Replacements in a minibinder against an Azohydromonas hemerythrin domain

The target was a hemerythrin domain-containing protein from Azohydromonas.

Target sequence: MKPTRDPFALFLGAHDAIRHALAQLEQLAAWPAETPYGDEQRASARDLLGVFEQVIVPHHREEEREFWPLVARADATAEQRESVLGLAQRLQAEHEALERLWAQATRSLHGIAAGQRETVDAQALHRLVEAYRQHAQLEDEVLVPLARCLLSPDAQDRLAIAVLLSRLPAAKWGMV

Starting minibinder: MSIREKFREILKEVENELNRLYRKYDEDKEKHGDDGEGYYSSPDYAKLYFLEQAREYLKDVEEEFEEEE

In silico complex, binder last:
Amino acid sequence: MKPTRDPFALFLGAHDAIRHALAQLEQLAAWPAETPYGDEQRASARDLLGVFEQVIVPHHREEEREFWPLVARADATAEQRESVLGLAQRLQAEHEALERLWAQATRSLHGIAAGQRETVDAQALHRLVEAYRQHAQLEDEVLVPLARCLLSPDAQDRLAIAVLLSRLPAAKWGMV
Amino acid sequence: MSIREKFREILKEVENELNRLYRKYDEDKEKHGDDGEGYYSSPDYAKLYFLEQAREYLKDVEEEFEEEE
Repeated sequence: MKPTRDPFALFLGAHDAIRHALAQLEQLAAWPAETPYGDEQRASARDLLGVFEQVIVPHHREEEREFWPLVARADATAEQRESVLGLAQRLQAEHEALERLWAQATRSLHGIAAGQRETVDAQALHRLVEAYRQHAQLEDEVLVPLARCLLSPDAQDRLAIAVLLSRLPAAKWGMV
Repeated sequence: MSIREKFREILKEVENELNRLYRKYDEDKEKHGDDGEGYYSSPDYAKLYFLEQAREYLKDVEEEFEEEE
């Protein structure tokens, strides 16, 4: 039996991009206190400020607006549907908490980008990294396997198209 | 438009956007001179990462369509 295509890999890729950004933030947090920031550190801070609006929020909104409602409408037993709805509610609350933690962990980046020697809050960053790891694990190990089981091939194709179109310039997609 | 045609058109746009980002990288490399490295902002890097994954996914989809023929 040949493998089916897997739109969920696109969501897993977004998790990799977020992990990459968190690693960059950790490098700033570990910067030696006696060493001034150079141009690379200032550029990194400017770039990381963009990650929230251009990567994290869109990824969370894609899940909330496209992925979870599609799974919730899947042909499922009442028990499965209750599980999906409970999981989506938990994941929604986690998105809100993660966005607050991101703001806390990146508060100093505005000053760093502007040339000030502010320090990244290592404790806030640690909480963010742990919370994100647990959140992504729940999606990867619980939500995605459930979605693979419940979504028809047509529904999975529609999800893939929705994700792809959300990441590309919308004005060019009149064919969809 | 069939689902097959939709995926094919999306692949074209993914490749167009990747070429745009690669060219931006080459232009930034020229501006930064002798270090030999171009620069992607973190948002552009995240977009590049996604689009490269999307290209691989879409090529897998295209291969599956060809196997069905």

All structures and binding effects here were predicted by computer, and none was measured.

The first trial was E13→K + P43→D. In the binder's first helix, E13 formed a salt bridge with target K172 and lay against W173. In its third helix, P43 rested on target D47, G50 and Q54. Following these replacements, predicted binding was reduced, and the starting design remained the incumbent. The variant could not be placed reliably on the target. Each replacement put a charge near a like charge, so either may have caused repulsion.

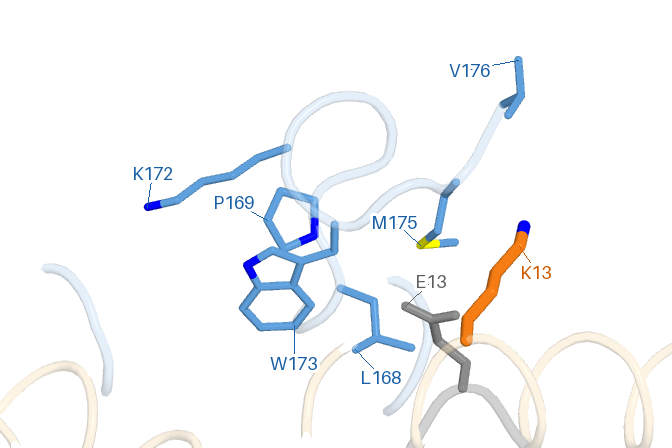
E13→K near target K172 and W173, with the old side chain gray, the new one orange and target residues blue. Only one of the repeated predictions is pictured each time, with dashes for its possible hydrogen bonds; some don't hold up in repeat predictions, and the text doesn't count them.

Next came M1→K + E9→D + E64→S. M1 had no lasting contact, E9 grazed target W173 and M175, and E64 made a salt bridge with target R5. The variant was predicted to bind less tightly than the incumbent. S64 kept only a hydrogen bond to R5, K1 and D9 made no stable contact, and the first helix lost contacts with target D157 and I161. Either loss could have mattered.

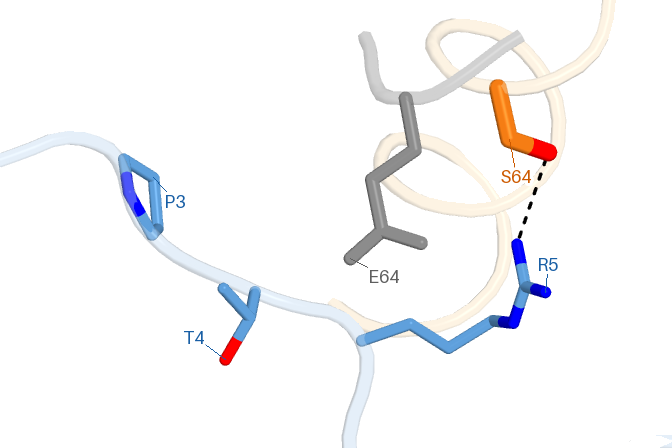
E64→S beside target P3, T4 and R5.

The third trial evaluated E9→F + Y45→Q + E64→L. Besides those same glutamates, it changed Y45, which leaned on target H20. This binder was expected to bind more weakly, and its position on the target was uncertain. Leucine cannot form polar bonds with R5, which may have contributed.

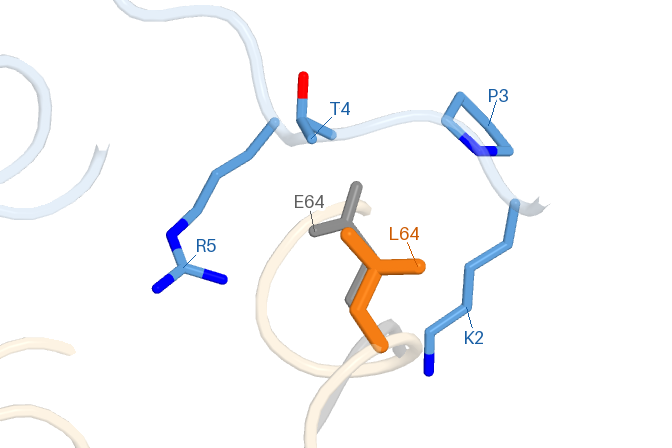
E64→L near target P3, T4 and R5, with the variant overlaid on the earlier pose.

Then came S41→K + Y49→R + Y57→R. S41, in the second helix, touched target D47. In the third, Y49 lay over target G13 and hydrogen-bonded to D16, while Y57 nestled among target R5, D6, P7 and A160. Predicted binding was greatly reduced, and no dependable pose emerged. Trading well-seated rings for charged chains probably cost packing, and R57 may also have repelled target R5.

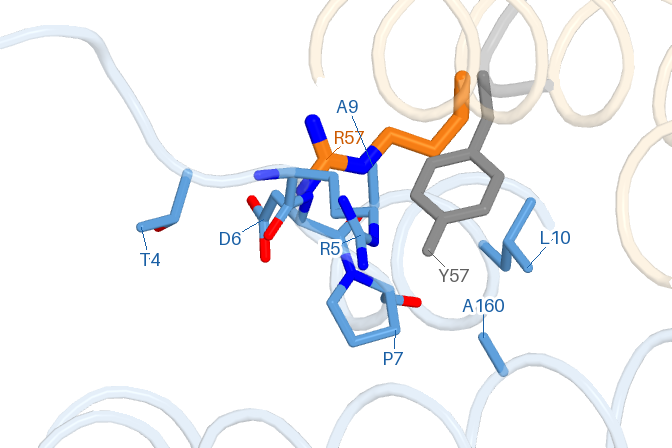
Y57→R among target R5, D6, P7 and A160, with the variant overlaid on the earlier pose.

The fifth trial was E13→I + F50→D. E13 still paired with target K172, and F50 sat against target L10, V163, L164 and R167. The variant was predicted to bind far less tightly, with no trustworthy placement. Burying a carboxylate among mostly greasy side chains is costly, making D50 the likelier cause, although it was not tried alone.

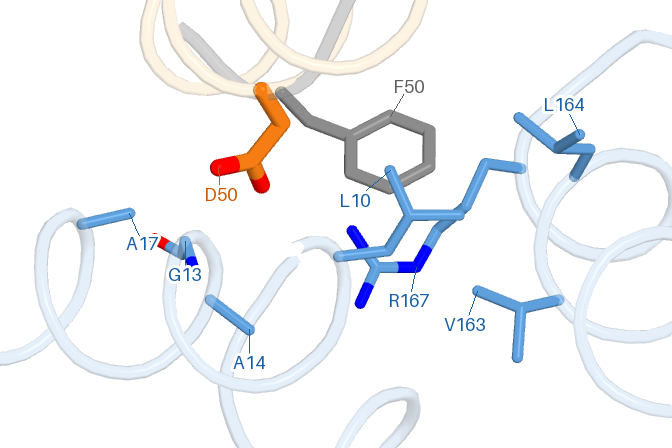
F50→D near target L10, V163, L164 and R167, with the variant overlaid on the earlier pose.

The sixth evaluated S41→G + L58→Y, changing the serine beside target D47 and a third-helix leucine that met target L164. Modelled binding was weaker, and the pose was again unresolved. Glycine may have loosened the helix, or tyrosine may have been too bulky.

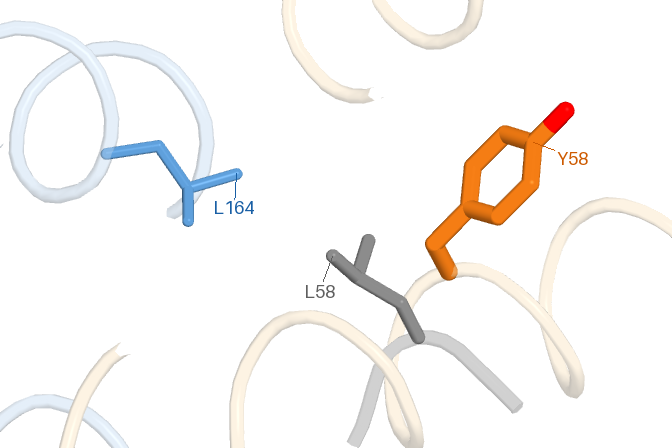
L58→Y beside target L164.

The seventh trial was E13→L alone, at the glutamate touching target K172 and W173. Following this replacement, predicted binding was enhanced, and the variant became the incumbent. L13 settled against target L168, and binder E17 reached target P169. Nonpolar packing here was apparently worth more than the salt bridge. That casts further suspicion on D50 in the earlier isoleucine variant, though branched isoleucine need not fit as leucine does.

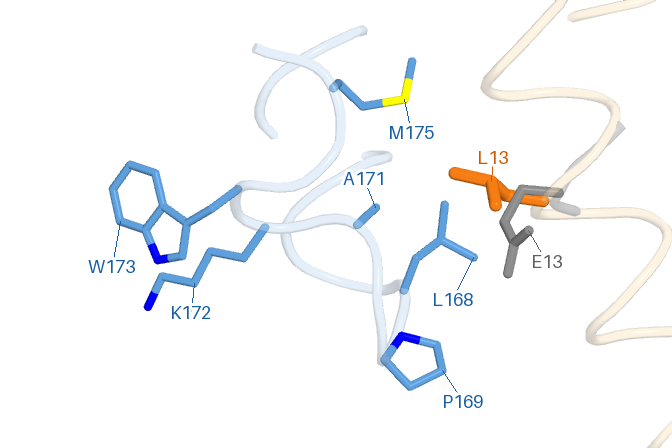
E13→L among target L168, P169, K172 and W173.

Next was I3→A + Y57→F. I3, early in the first helix, touched target D157 and I161, and Y57 contacted target R5, D6, P7, L10 and A160. The variant was predicted to bind far less tightly than the incumbent. A3 lost hold of the target, and binder K6, F7 and I10 shed contacts with I161 or D157. F57 shifted toward those residues, away from D6 and P7. Despite new contacts from binder Q53 and D60, the loosened first helix seems the likely problem.

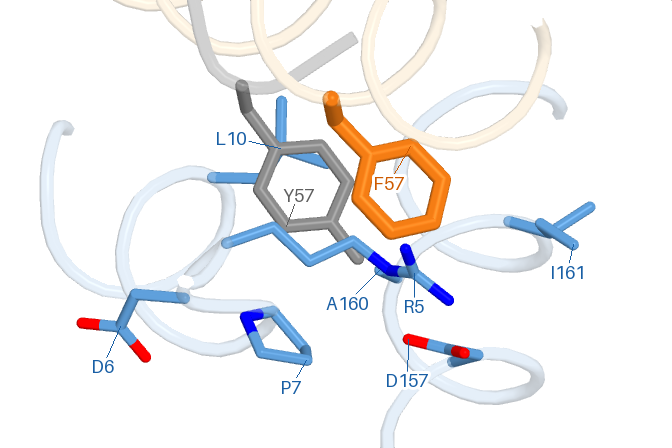
Y57→F among target R5, P7, L10, D157 and I161.

The ninth trial evaluated Q53→L + D60→E + E64→T, all in the third helix. Q53 brushed target A9, L10 and G13, D60 just reached target P3, and E64 held target R5. This binder was expected to bind more strongly and became the incumbent. L53 remained in light contact. E60 met target P3 and T4, hydrogen-bonding to the T4 backbone, while T64 lay along P3, T4 and R5 and hydrogen-bonded to R5. Binder E63 also reached P3. A broader grip on the target's N-terminal loop may have made up for the lost salt bridge.

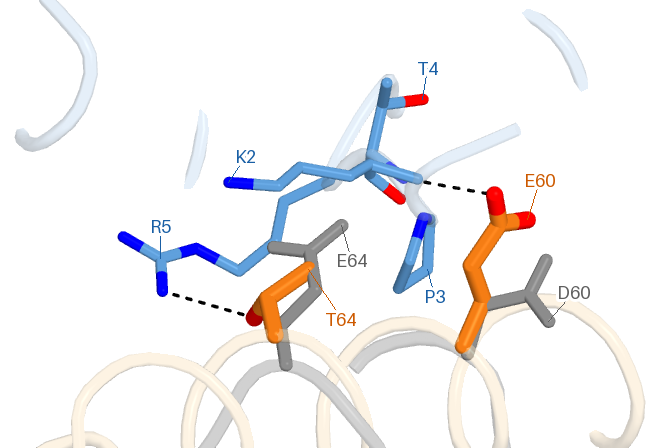
E64→T + D60→E along target K2, P3, T4 and R5.

Then came S41→N + F50→L. S41 now only skimmed target D47, while F50 occupied the patch around target L10 and L164. Predicted binding was enhanced, and both replacements were carried forward. N41 hydrogen-bonded to target H20 and touched Q24, and L50 lay against target A14. Elsewhere, binder K47 bonded to target Q54, F7 reached target L164 and L53 met target G13, although V14 left target L168. The amide, the smaller nonpolar side chain or both may have let the helices seat better.

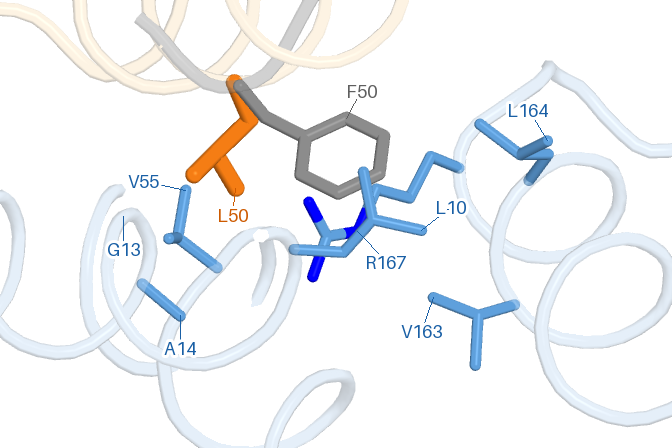
F50→L among target L10, A14, V163, L164 and R167.

The eleventh trial was F7→Y + N19→D + A54→S. F7 rested on target D157, A160, I161 and L164, N19 had no regular partner, and A54 grazed target L10 and L164. The variant was predicted to bind more tightly and became the incumbent. Y7 kept most of the ring's packing and added a hydrogen bond to D157, plausibly the main gain, since D19 stayed off the interface and S54 remained marginal. Binder E60 lost its hold on target P3 and T4, and Y49 left target G13.

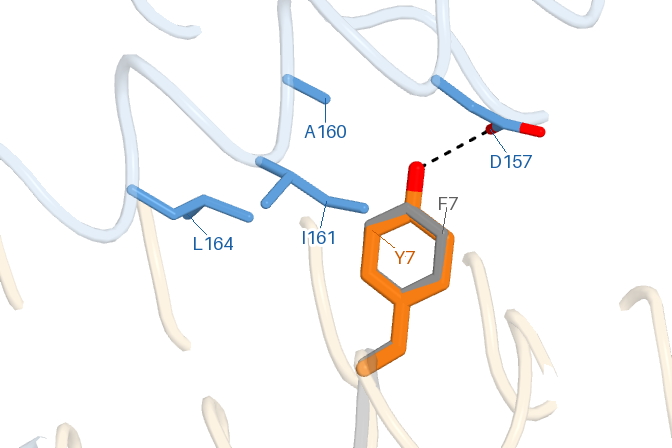
F7→Y beside target D157, A160, I161 and L164.

The twelfth evaluated E9→V + Y57→F + T64→E. E9 had no persistent contact, Y57 sat between the target's N-terminal residues and its A160 and L164, and T64 lay along target P3 to R5. This binder was expected to bind about as strongly as the incumbent, which stayed. V9 reached target M175 and V176, and E64 regained the R5 salt bridge, but binder E63 and E67 left target P3. F57 kept the tyrosine's partners, suggesting that the hydroxyl was dispensable here and that I3→A drove the earlier large drop.

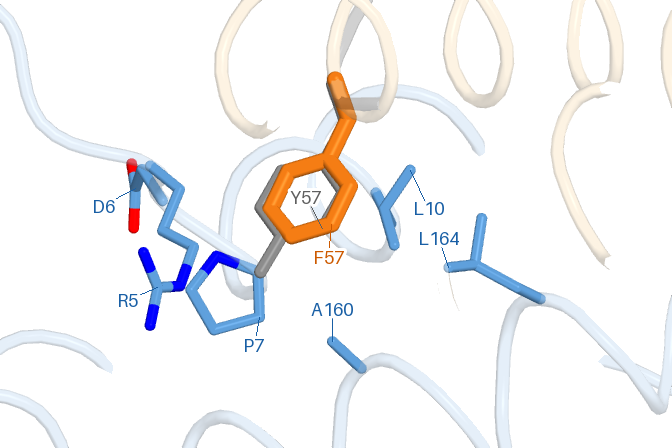
Y57→F among target R5, D6, P7, L10, A160 and L164.

Next was S2→T + I3→T + T64→E. S2 was off the interface, I3 touched target D157 and I161, and T64 lay on the target's N-terminal loop. Predicted binding was essentially unaltered, and the incumbent stayed. T2 found no partner, and T3 kept D157 but not I161, perhaps preserving enough of the bulk that alanine lacked. E64 made polar bonds to target T4 and R5, while binder E63 and E67 again left P3, so gains and losses may have cancelled.

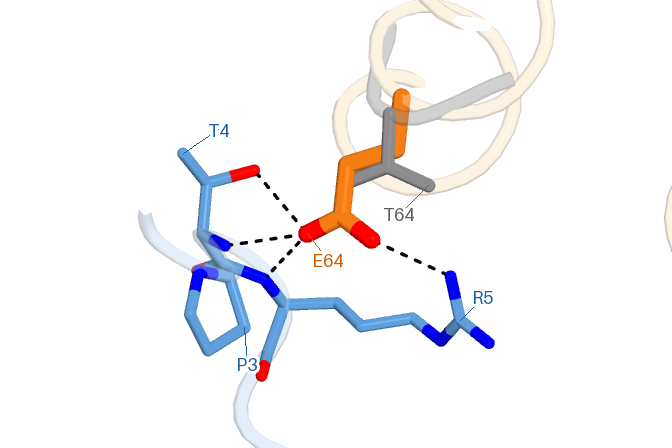
T64→E beside target P3, T4 and R5.

Then came Y7→S + N41→K + L53→Y. Y7 hydrogen-bonded to target D157 and lay on I161 and L164, N41 engaged target H20 and Q24, and L53 touched target G13. The variant was predicted to bind less tightly and was set aside. S7 only brushed I161, and K41 only brushed target E40. Binder I10 lost target L164, and K47 lost target Q54. Y53 added a hydrogen bond to target D16, apparently too little to compensate.

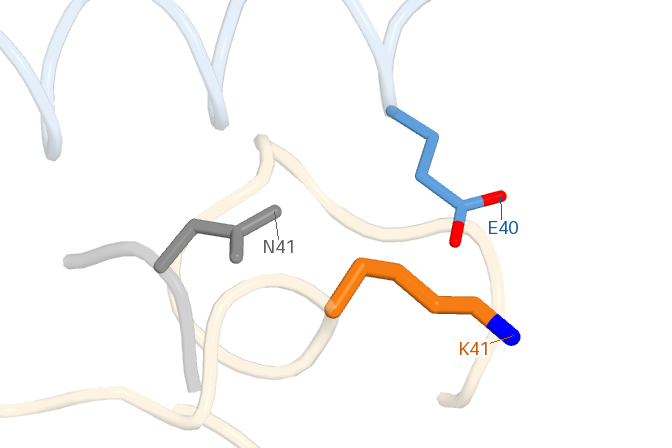
N41→K near target E40, with the old binder overlaid on the new pose.

The fifteenth trial evaluated N16→E + F65→Y. N16, in the first helix, had no stable partner, and F65 leaned on target R5. This binder was expected to bind about as strongly as the incumbent, which stayed. E16 formed a salt bridge with target K172, Y65 added a hydrogen bond to R5, and binder I10, L13 and Y49 gained contacts. These additions do not explain the unchanged result, though exposed polar bonds often contribute little.

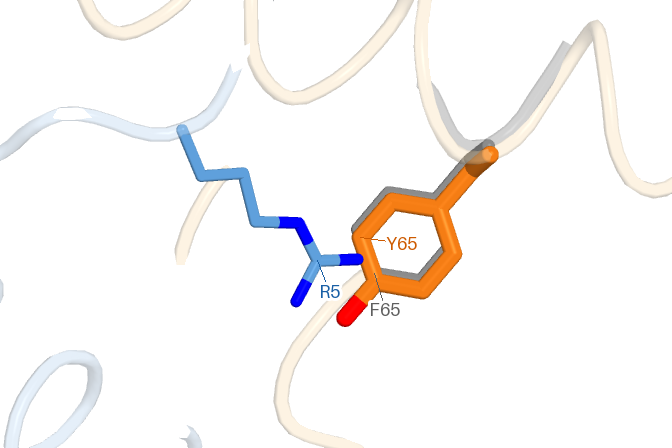
F65→Y beside target R5.

The best design was therefore that of the eleventh trial, carrying F7→Y + E13→L + N19→D + S41→N + F50→L + Q53→L + A54→S + D60→E + E64→T. It was predicted to bind far better than the start, with a confidently modelled interface.

Final minibinder: MSIREKYREILKLVENELDRLYRKYDEDKEKHGDDGEGYYNSPDYAKLYLLELSREYLKEVEETFEEEE

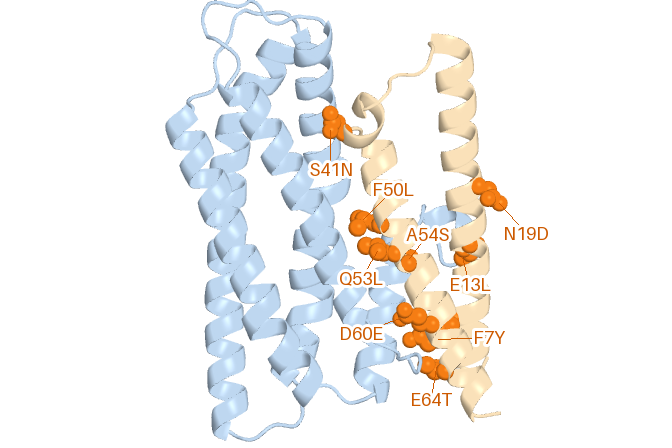
The whole final complex, with the target pale blue, the binder pale orange and side chains differing from the start as orange spheres.

The predictions favored nonpolar packing along target I161, L164, L165 and L168, supplied by binder I3, Y7, I10, L13, V14 and L58. Leucine at 13 was the only replacement shown to help on its own, so the other preferences are inferences from combined changes. They point to a nonpolar side chain at binder position 50 and an aromatic ring at 57, between target P7 and A160.

Around that core, the predictions favored well-placed hydrogen bonds from binder Y7 to target D157, N41 to H20 and Y49 to D16, with threonine or glutamate at 64 against the target's N-terminal loop. They argued against charges at binder positions 50 and 57, lysine at 41 and very small side chains at 3 and 7, and they showed no clear return from extra salt bridges at the rim.